Binding a miniprotein to Moesin/ezrin/radixin homolog 1

The surface that this minibinder covered on Moesin/ezrin/radixin homolog 1 consisted of an exposed β-strand, the helix beside it, and neighboring loops and helices. It combined hydrophobic side chains with several lysines and arginines. All structures and changes in binding described here were computed, and none was measured.

Target sequence: MDAELEFAIQSNTTGKQLFDQVVKTIGLREIWYFGLQYTDTKVFNFPIFIEGFPTWLKLNKKVLSQDVKKDSTLMFKFRAKFYPEDVGEEIIQDVTLRLFYLQVKDAILSDEVYCSPETSVLLASFAMQAKYGDYQPETHKPGCLTADRLLPQRVAGQFKMSSDDWEKRIMTWWADHRGTSREQAMLEYLKLAQDLEMYGVNVSAPFL

Starting binder, 69 residues: DIEEELEEVRERLDRGEIEVEVRLERRDGEPVIVIDLNYFDENGRQFAVVEYIYDSRGRLRAENVYIRR

Predicted complex (target, then binder):
Amino acid sequence: MDAELEFAIQSNTTGKQLFDQVVKTIGLREIWYFGLQYTDTKVFNFPIFIEGFPTWLKLNKKVLSQDVKKDSTLMFKFRAKFYPEDVGEEIIQDVTLRLFYLQVKDAILSDEVYCSPETSVLLASFAMQAKYGDYQPETHKPGCLTADRLLPQRVAGQFKMSSDDWEKRIMTWWADHRGTSREQAMLEYLKLAQDLEMYGVNVSAPFL
Amino acid sequence: DIEEELEEVRERLDRGEIEVEVRLERRDGEPVIVIDLNYFDENGRQFAVVEYIYDSRGRLRAENVYIRR
Repeated sequence: MDAELEFAIQSNTTGKQLFDQVVKTIGLREIWYFGLQYTDTKVFNFPIFIEGFPTWLKLNKKVLSQDVKKDSTLMFKFRAKFYPEDVGEEIIQDVTLRLFYLQVKDAILSDEVYCSPETSVLLASFAMQAKYGDYQPETHKPGCLTADRLLPQRVAGQFKMSSDDWEKRIMTWWADHRGTSREQAMLEYLKLAQDLEMYGVNVSAPFL
Repeated sequence: DIEEELEEVRERLDRGEIEVEVRLERRDGEPVIVIDLNYFDENGRQFAVVEYIYDSRGRLRAENVYIRR
């Protein structure tokens, strides 16, 4: 009886319904940067592995009419699809800032976005300011950041420098950030990152 | 002190980085939309989830908070 009606309701759910619920839940107003992303399977019989590709859910269509896996949990990541040309001028809300910061930082630290060694050290210094606040020489001694994920593995592996040497360089820049708020440190991180070549993402203005 | 502990949790969540996921599920025979706010520390480790569960009419049915130690 009710199972068929319940199935019809699920089968009619649109990408927009999911998107609008997320926007409402997190109080996001700067919505034009974001979408819902899933992994689909486009290659059958690929020689060694079948890997899905990141795909953006079409908001104006039913979820089940798209290339989602229907025999598993229908899960979508709320992610930035477009990046502003000037994060300092265009990002207003803290929730928007936090979403961009996490996504960009993860892309850099996972080597999805290329970053030179000097830029990666400067980025790490802003991440330290955002996480811990001002550098404190009495507390933040060499070795205290061993548990922190600071640099892309490509950078750490390319240079024959000890982890202590990297930490010293990071701490030098970190000390220069004294008095910078958490939000401003996140913005400075993003300002530096927005000039990097972003893998799979095009920079666009909201007016385009 | 309960108030001090709650403030510490708020500070951790305010400092954490957020990844947002949405799921379309059936729970107890009802279609629901589940929204997870996943919080990560600087090491990329998830330390909390705030989960919102909505019914098919968009009404909030549950808000669950999971903190990892």

In the starting model, the binder's first strand paired with the target's strand, through backbone hydrogen bonds from binder V20, V22 and L24 to target F78, F76 and L74. Its second and third strands lay against the helix bearing target Q21 and T25, and the end of its first helix met target R98.

The first design combined D14→Y in that first helix with L37→S in the second strand. The backbone of binder D14 had hydrogen-bonded to target R98 and R182, while binder L37 had rested on target I26. The result was a large predicted loss, with no reliable placement of the binder. Serine may have left target I26 poorly covered, although either mutation could have been responsible. The starting design was kept.

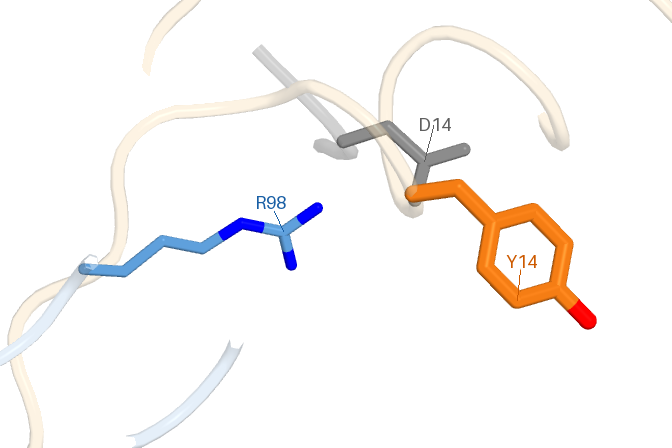
Binder D14→Y near target R98, with the old side chain in gray, the new one in orange and the target in blue. Each close-up shows one of several predicted models, with close polar atoms joined by dashes; the text counts only contacts that most of the models share.

Next came V20→E in the first strand and N43→S in a loop. Binder V20 had lain against target F78, whereas binder N43 had only grazed target A147, D148 and R149. Predicted affinity decreased sharply, and both mutations were dropped. No dependable complex emerged, plausibly because burying a glutamate among hydrophobic side chains is costly.

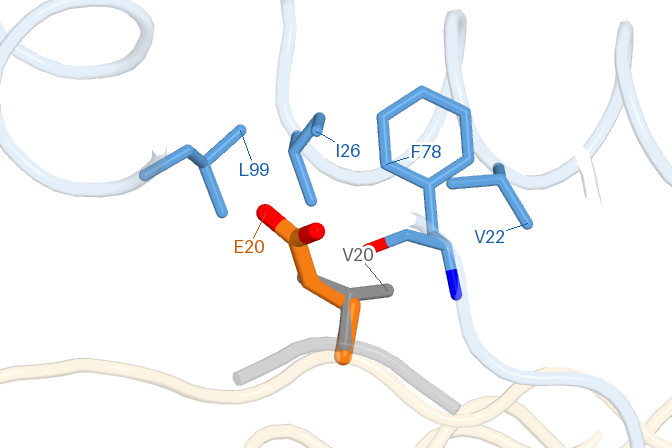
Binder V20→E, superimposed on the earlier design's pose, with target V22, I26, F78 and L99.

Another design paired R27→E in the first strand with I33→T in the second. Binder R27 had made no lasting contact, and binder I33 had leaned on target L18. The design ranked about the same and was not adopted. The threonine only brushed target L18, but binder L24 now packed against that leucine, perhaps compensating.

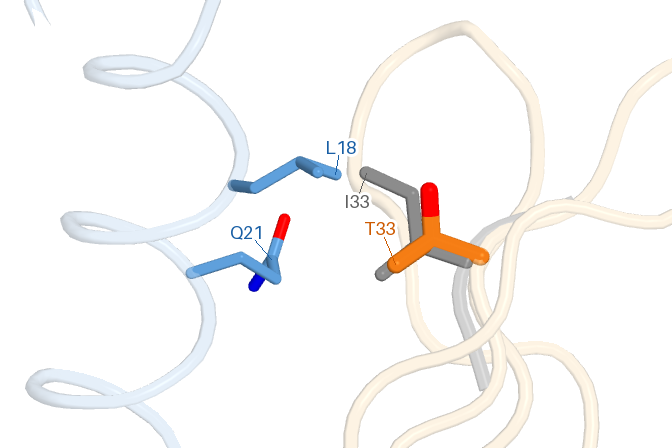
Binder I33→T beside target L18 and Q21.

E17→K and E21→Q both altered the first strand, where binder E17 had touched target Y101 and L102, and binder E21 had touched target M75 and K77. By the model, this design was far less likely to bind, and it was discarded. Its position on the target was uncertain. Both mutations made the strand more positive, which probably suited the nearby target K77 and K105 poorly.

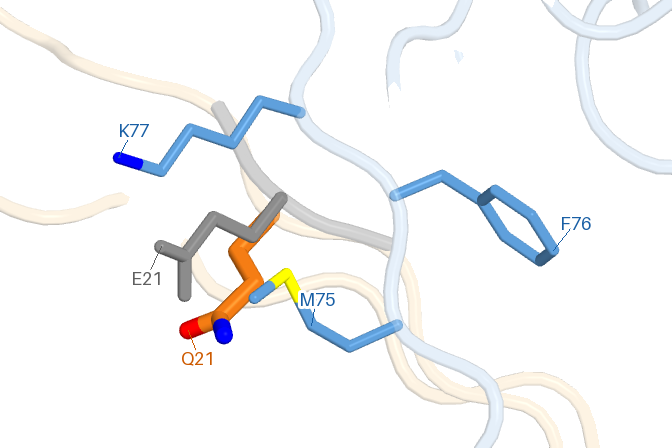
Binder E21→Q, superimposed on the earlier design's pose, with target M75, F76 and K77.

V22→A in the first strand was tried with Y54→M in the third. Binder V22 had nestled among target L18, V22, L36 and F76, while binder Y54 had contacted target Q21 and hydrogen-bonded to target T25. The pair ranked far worse than the start and was set aside. The model could not settle on a binding mode. Alanine would underfill the pocket and methionine lacks the tyrosine hydroxyl, so either could explain the loss.

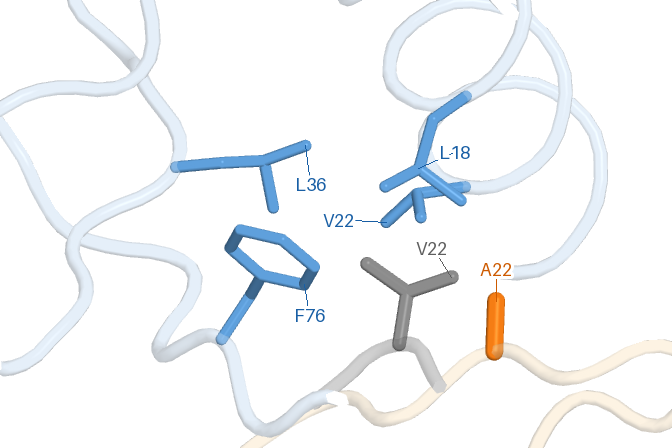
Binder V22→A among target L18, V22, L36 and F76.

The following design carried R26→E and I33→L. Binder R26, in the first strand, had formed a salt bridge with target E6, and binder I33 had met target L18. Predicted affinity was essentially unchanged, leaving the start as the best design so far. Binder E26 made a backbone hydrogen bond with target S72, and binder L33 reached target F7, I9, L18 and Q21. The wider packing may have offset the lost salt bridge, or neither may have mattered much.

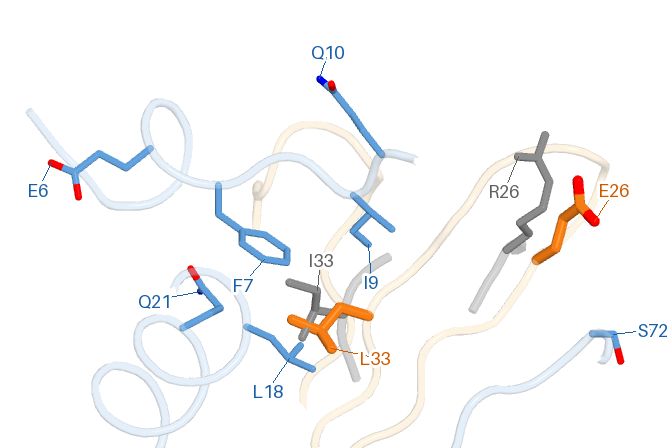
Binder I33→L and R26→E with target E6, F7, I9, Q10, L18, Q21 and S72.

E19→K in the first strand accompanied Y52→Q in the third. Binder E19 had formed a salt bridge with target K77, and binder Y52 had covered target T25. A predicted loss followed, and neither mutation was kept. Binder Q52 hydrogen-bonded to target T25, but binder K19 only skimmed target F76. The whole binder shifted, and its V22 lost touch with target V22 and L36. That looser central packing may have outweighed the new contacts.

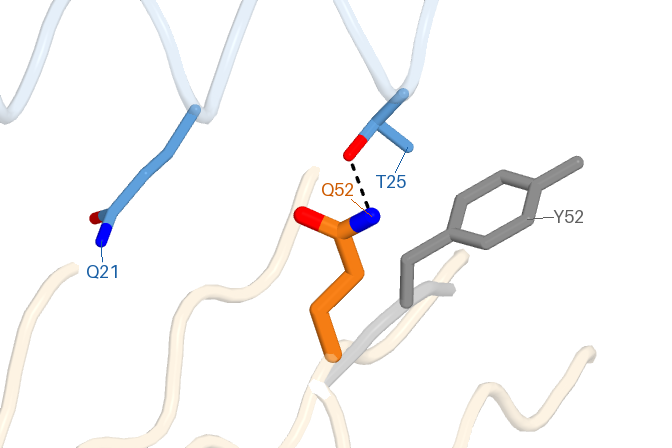
Binder Y52→Q beside target Q21 and T25.

E17→D and E25→V lay toward opposite ends of the first strand. Binder E17 had rested against target Y101 and L102, and binder E25 had scarcely reached target Q10 and T73. This design ranked better and became the best design so far. Binder D17 still touched target L102 and formed a salt bridge with target K105, while binder V25 packed against target T73. The shorter acid may have placed its charge better, and valine generally favors strands, but their contributions were not separated.

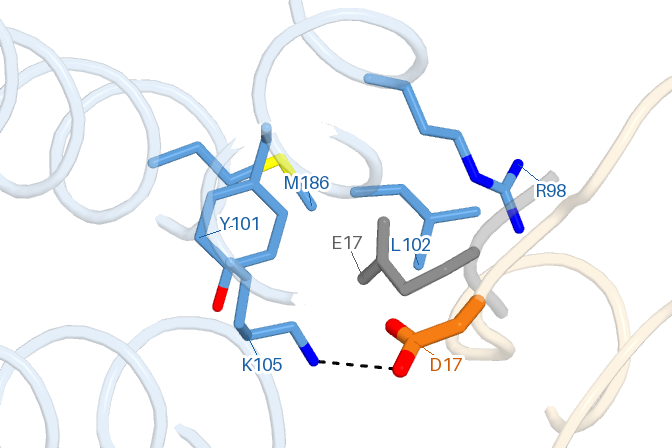
Binder E17→D with target R98, Y101, L102, K105 and M186.

On that background, D17→N was combined with Y54→L. Binder D17 had paired with target K105, and binder Y54 had engaged target Q21 and T25. The predicted loss was large, and the design was abandoned. No trustworthy pose was found. Asparagine lacks the charge for a salt bridge, and leucine's side chain cannot hydrogen-bond. Both replacements of binder Y54 had fared badly, suggesting a role for the tyrosine, though neither was tested alone.

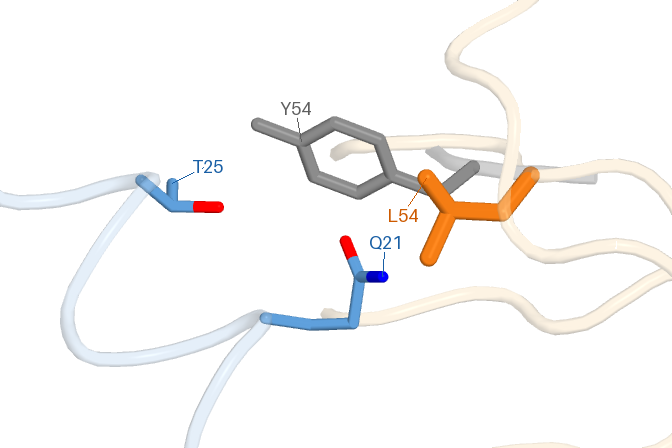
Binder Y54→L beside target Q21 and T25.

The next mutations were L24→Y and N43→D. Binder L24 had fitted against target T13 and L74, while binder N43 had lightly touched target R149. The model judged this design much less likely to bind, and it was not retained. Its contacts could not be assigned with confidence. Since the loop residue was peripheral, crowding by the tyrosine at the strand pairing seemed the likelier cause.

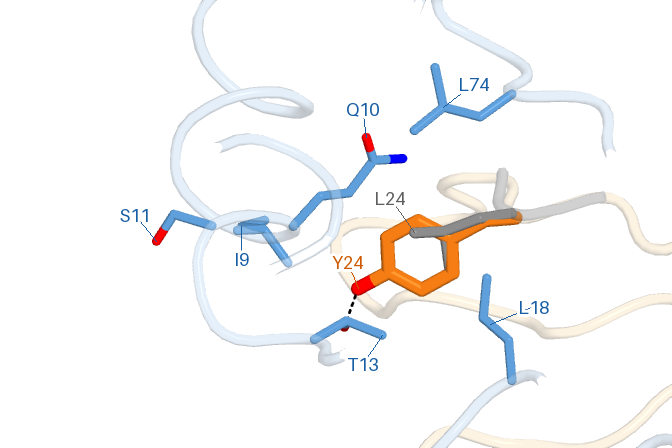
Binder L24→Y among target I9, Q10, S11, T13, L18 and L74.

E19→I and E21→D were then made together. Binder E19 had paired with target K77, and binder E21 by now made only glancing contact with target M75, F76 and K77. There was no clear predicted gain or loss, so both glutamates stayed. Binder I19 found no steady partner, and binder D21 remained marginal. The salt bridge to target K77 thus appeared dispensable, suggesting that its removal alone did not explain the earlier loss with E19→K and Y52→Q.

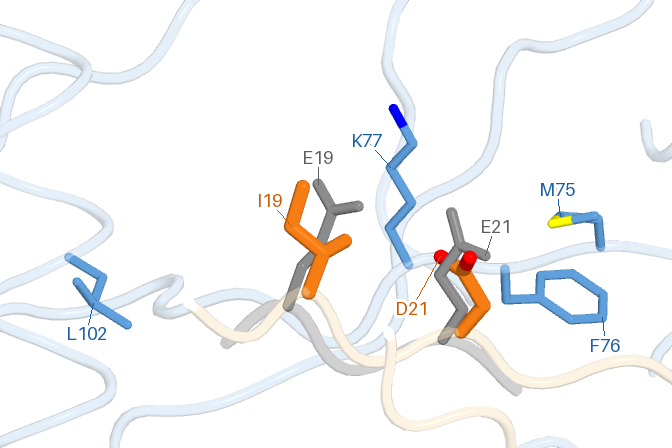
Binder E21→D and E19→I with target M75, F76, K77 and L102.

R15→H in the first helix was paired with E42→R in a loop. Binder R15 had brushed target R98, K131 and R182, and binder E42 had lain against target K131. Predicted affinity decreased, and the pair was dropped. Yet binder H15 packed against target K131, and binder R42 made hydrogen bonds to target K131 and Y132 and a salt bridge with target D148. These added contacts did not explain the result.

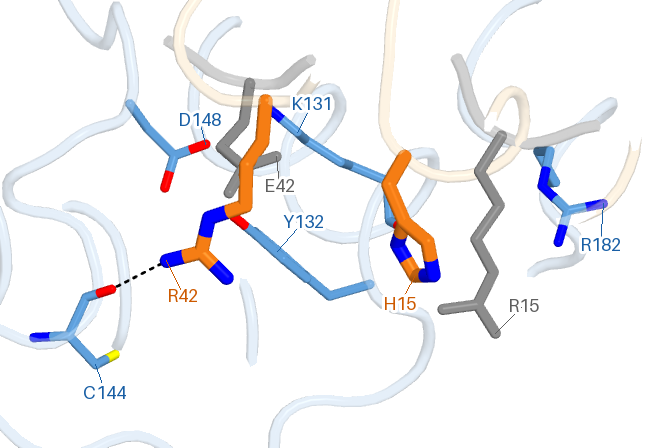
Binder E42→R and R15→H with target K131, Y132, C144, D148 and R182.

Another design introduced V20→I and R26→Q. Binder V20 had contacted target F78, while binder R26 now only skirted target A8, I9 and S72. The outcome was a predicted gain, and both mutations were carried forward. Binder I20 kept its backbone hydrogen bond and reached target I26 and L99 as well as F78. Binder Q26 touched target I9 and hydrogen-bonded to the backbone of target Q10. Isoleucine probably filled the hydrophobic site more fully, consistent with the loss seen with glutamate there, though the glutamine may also have helped.

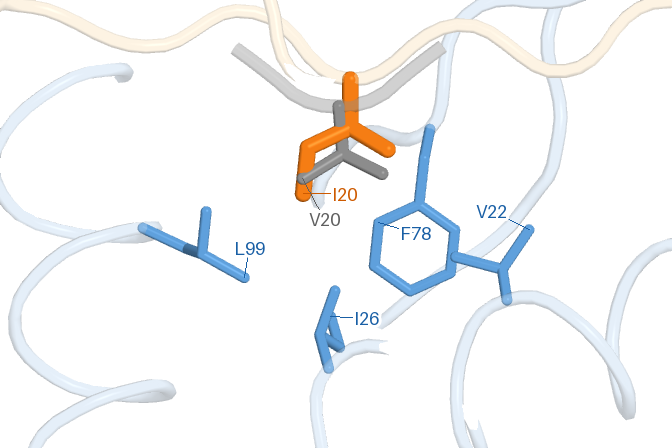
Binder V20→I among target V22, I26, F78 and L99.

I18→L in the first strand came with I35→V in the second. Binder I18 had touched target L102, and binder I35 had sat on target Q21, V22 and T25. Predicted affinity increased, making this the best design so far. Binder L18 lay against target R98, and binder V35 kept the same partners as the isoleucine. Target R182 gained a salt bridge with binder E11 and lost its hydrogen bond to the backbone of binder D14. The gain may have come from this rearrangement near the binder's helix, but neither mutation was isolated.

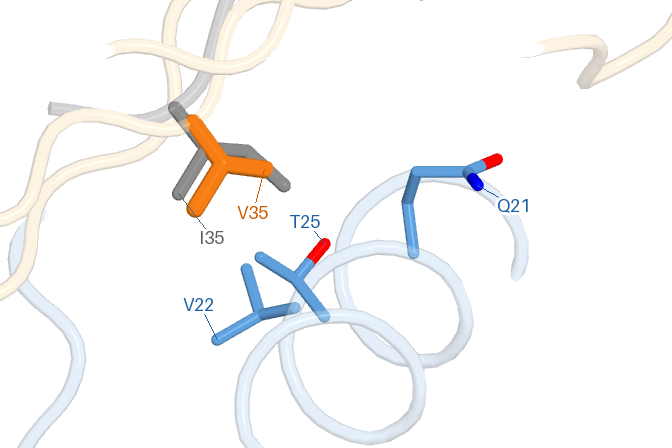
Binder I35→V against target Q21, V22 and T25.

D17→Y was tried together with the reversal L18→I. Binder D17 had held the salt bridge to target K105, and binder L18 had leaned on target R98. The design ranked worse and was rejected. Binder Y17 packed against target L102, while binder I18 only grazed target L99 and L102. The salt bridges to target K105 and R182 disappeared, as did the hydrogen bonds from the backbone of binder L13 and G16 to target R98. Aspartate and leucine together apparently seated this end of the binder better.

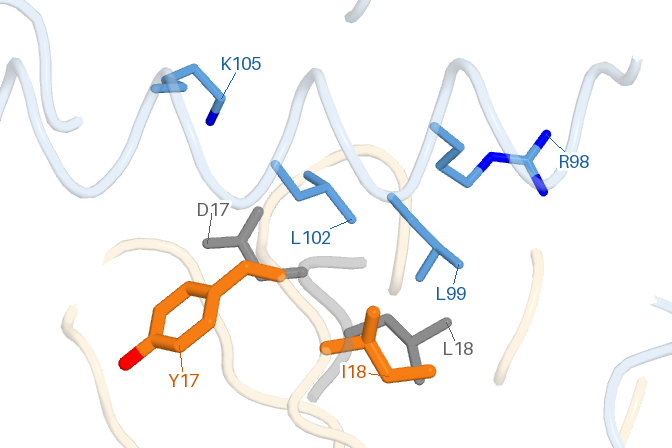
Binder D17→Y and L18→I with target R98, L99, L102 and K105.

The best design overall carried E17→D, I18→L, V20→I, E25→V, R26→Q and I35→V. It ranked far better than the start, and its interface was predicted with confidence.

Final binder sequence: DIEEELEEVRERLDRGDLEIEVRLVQRDGEPVIVVDLNYFDENGRQFAVVEYIYDSRGRLRAENVYIRR

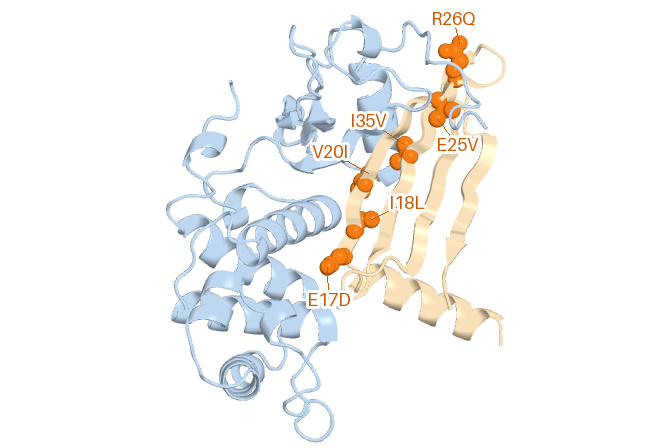
The whole final complex, with the target in pale blue, the binder in pale orange and the side chains that differ from the start as orange spheres.

The predictions favored a binder strand paired with target L74, F76 and F78 and carrying closely fitting aliphatic side chains: isoleucine at binder position 20, valine at 22 and leucine at 24. Beside these, binder V35, L37, Y52 and Y54 covered the target's helix with hydrophobic surface and a hydrogen bond to target T25. Toward the basic residues, the preferred binder had D17 facing target K105, L18 against target R98, and acidic E11 and E42 near target R182 and K131. Binder V25 and Q26 accompanied gains, while binder position 33 tolerated some variation.

Because mutations came in pairs, the changes to avoid remained inferences. The predictions disfavored designs with a charge at binder position 20, a smaller side chain at 22, a bulky ring at 24, a small polar residue at 37, replacement of the tyrosines at 52 and 54, or loss of the acids at 17 and 42.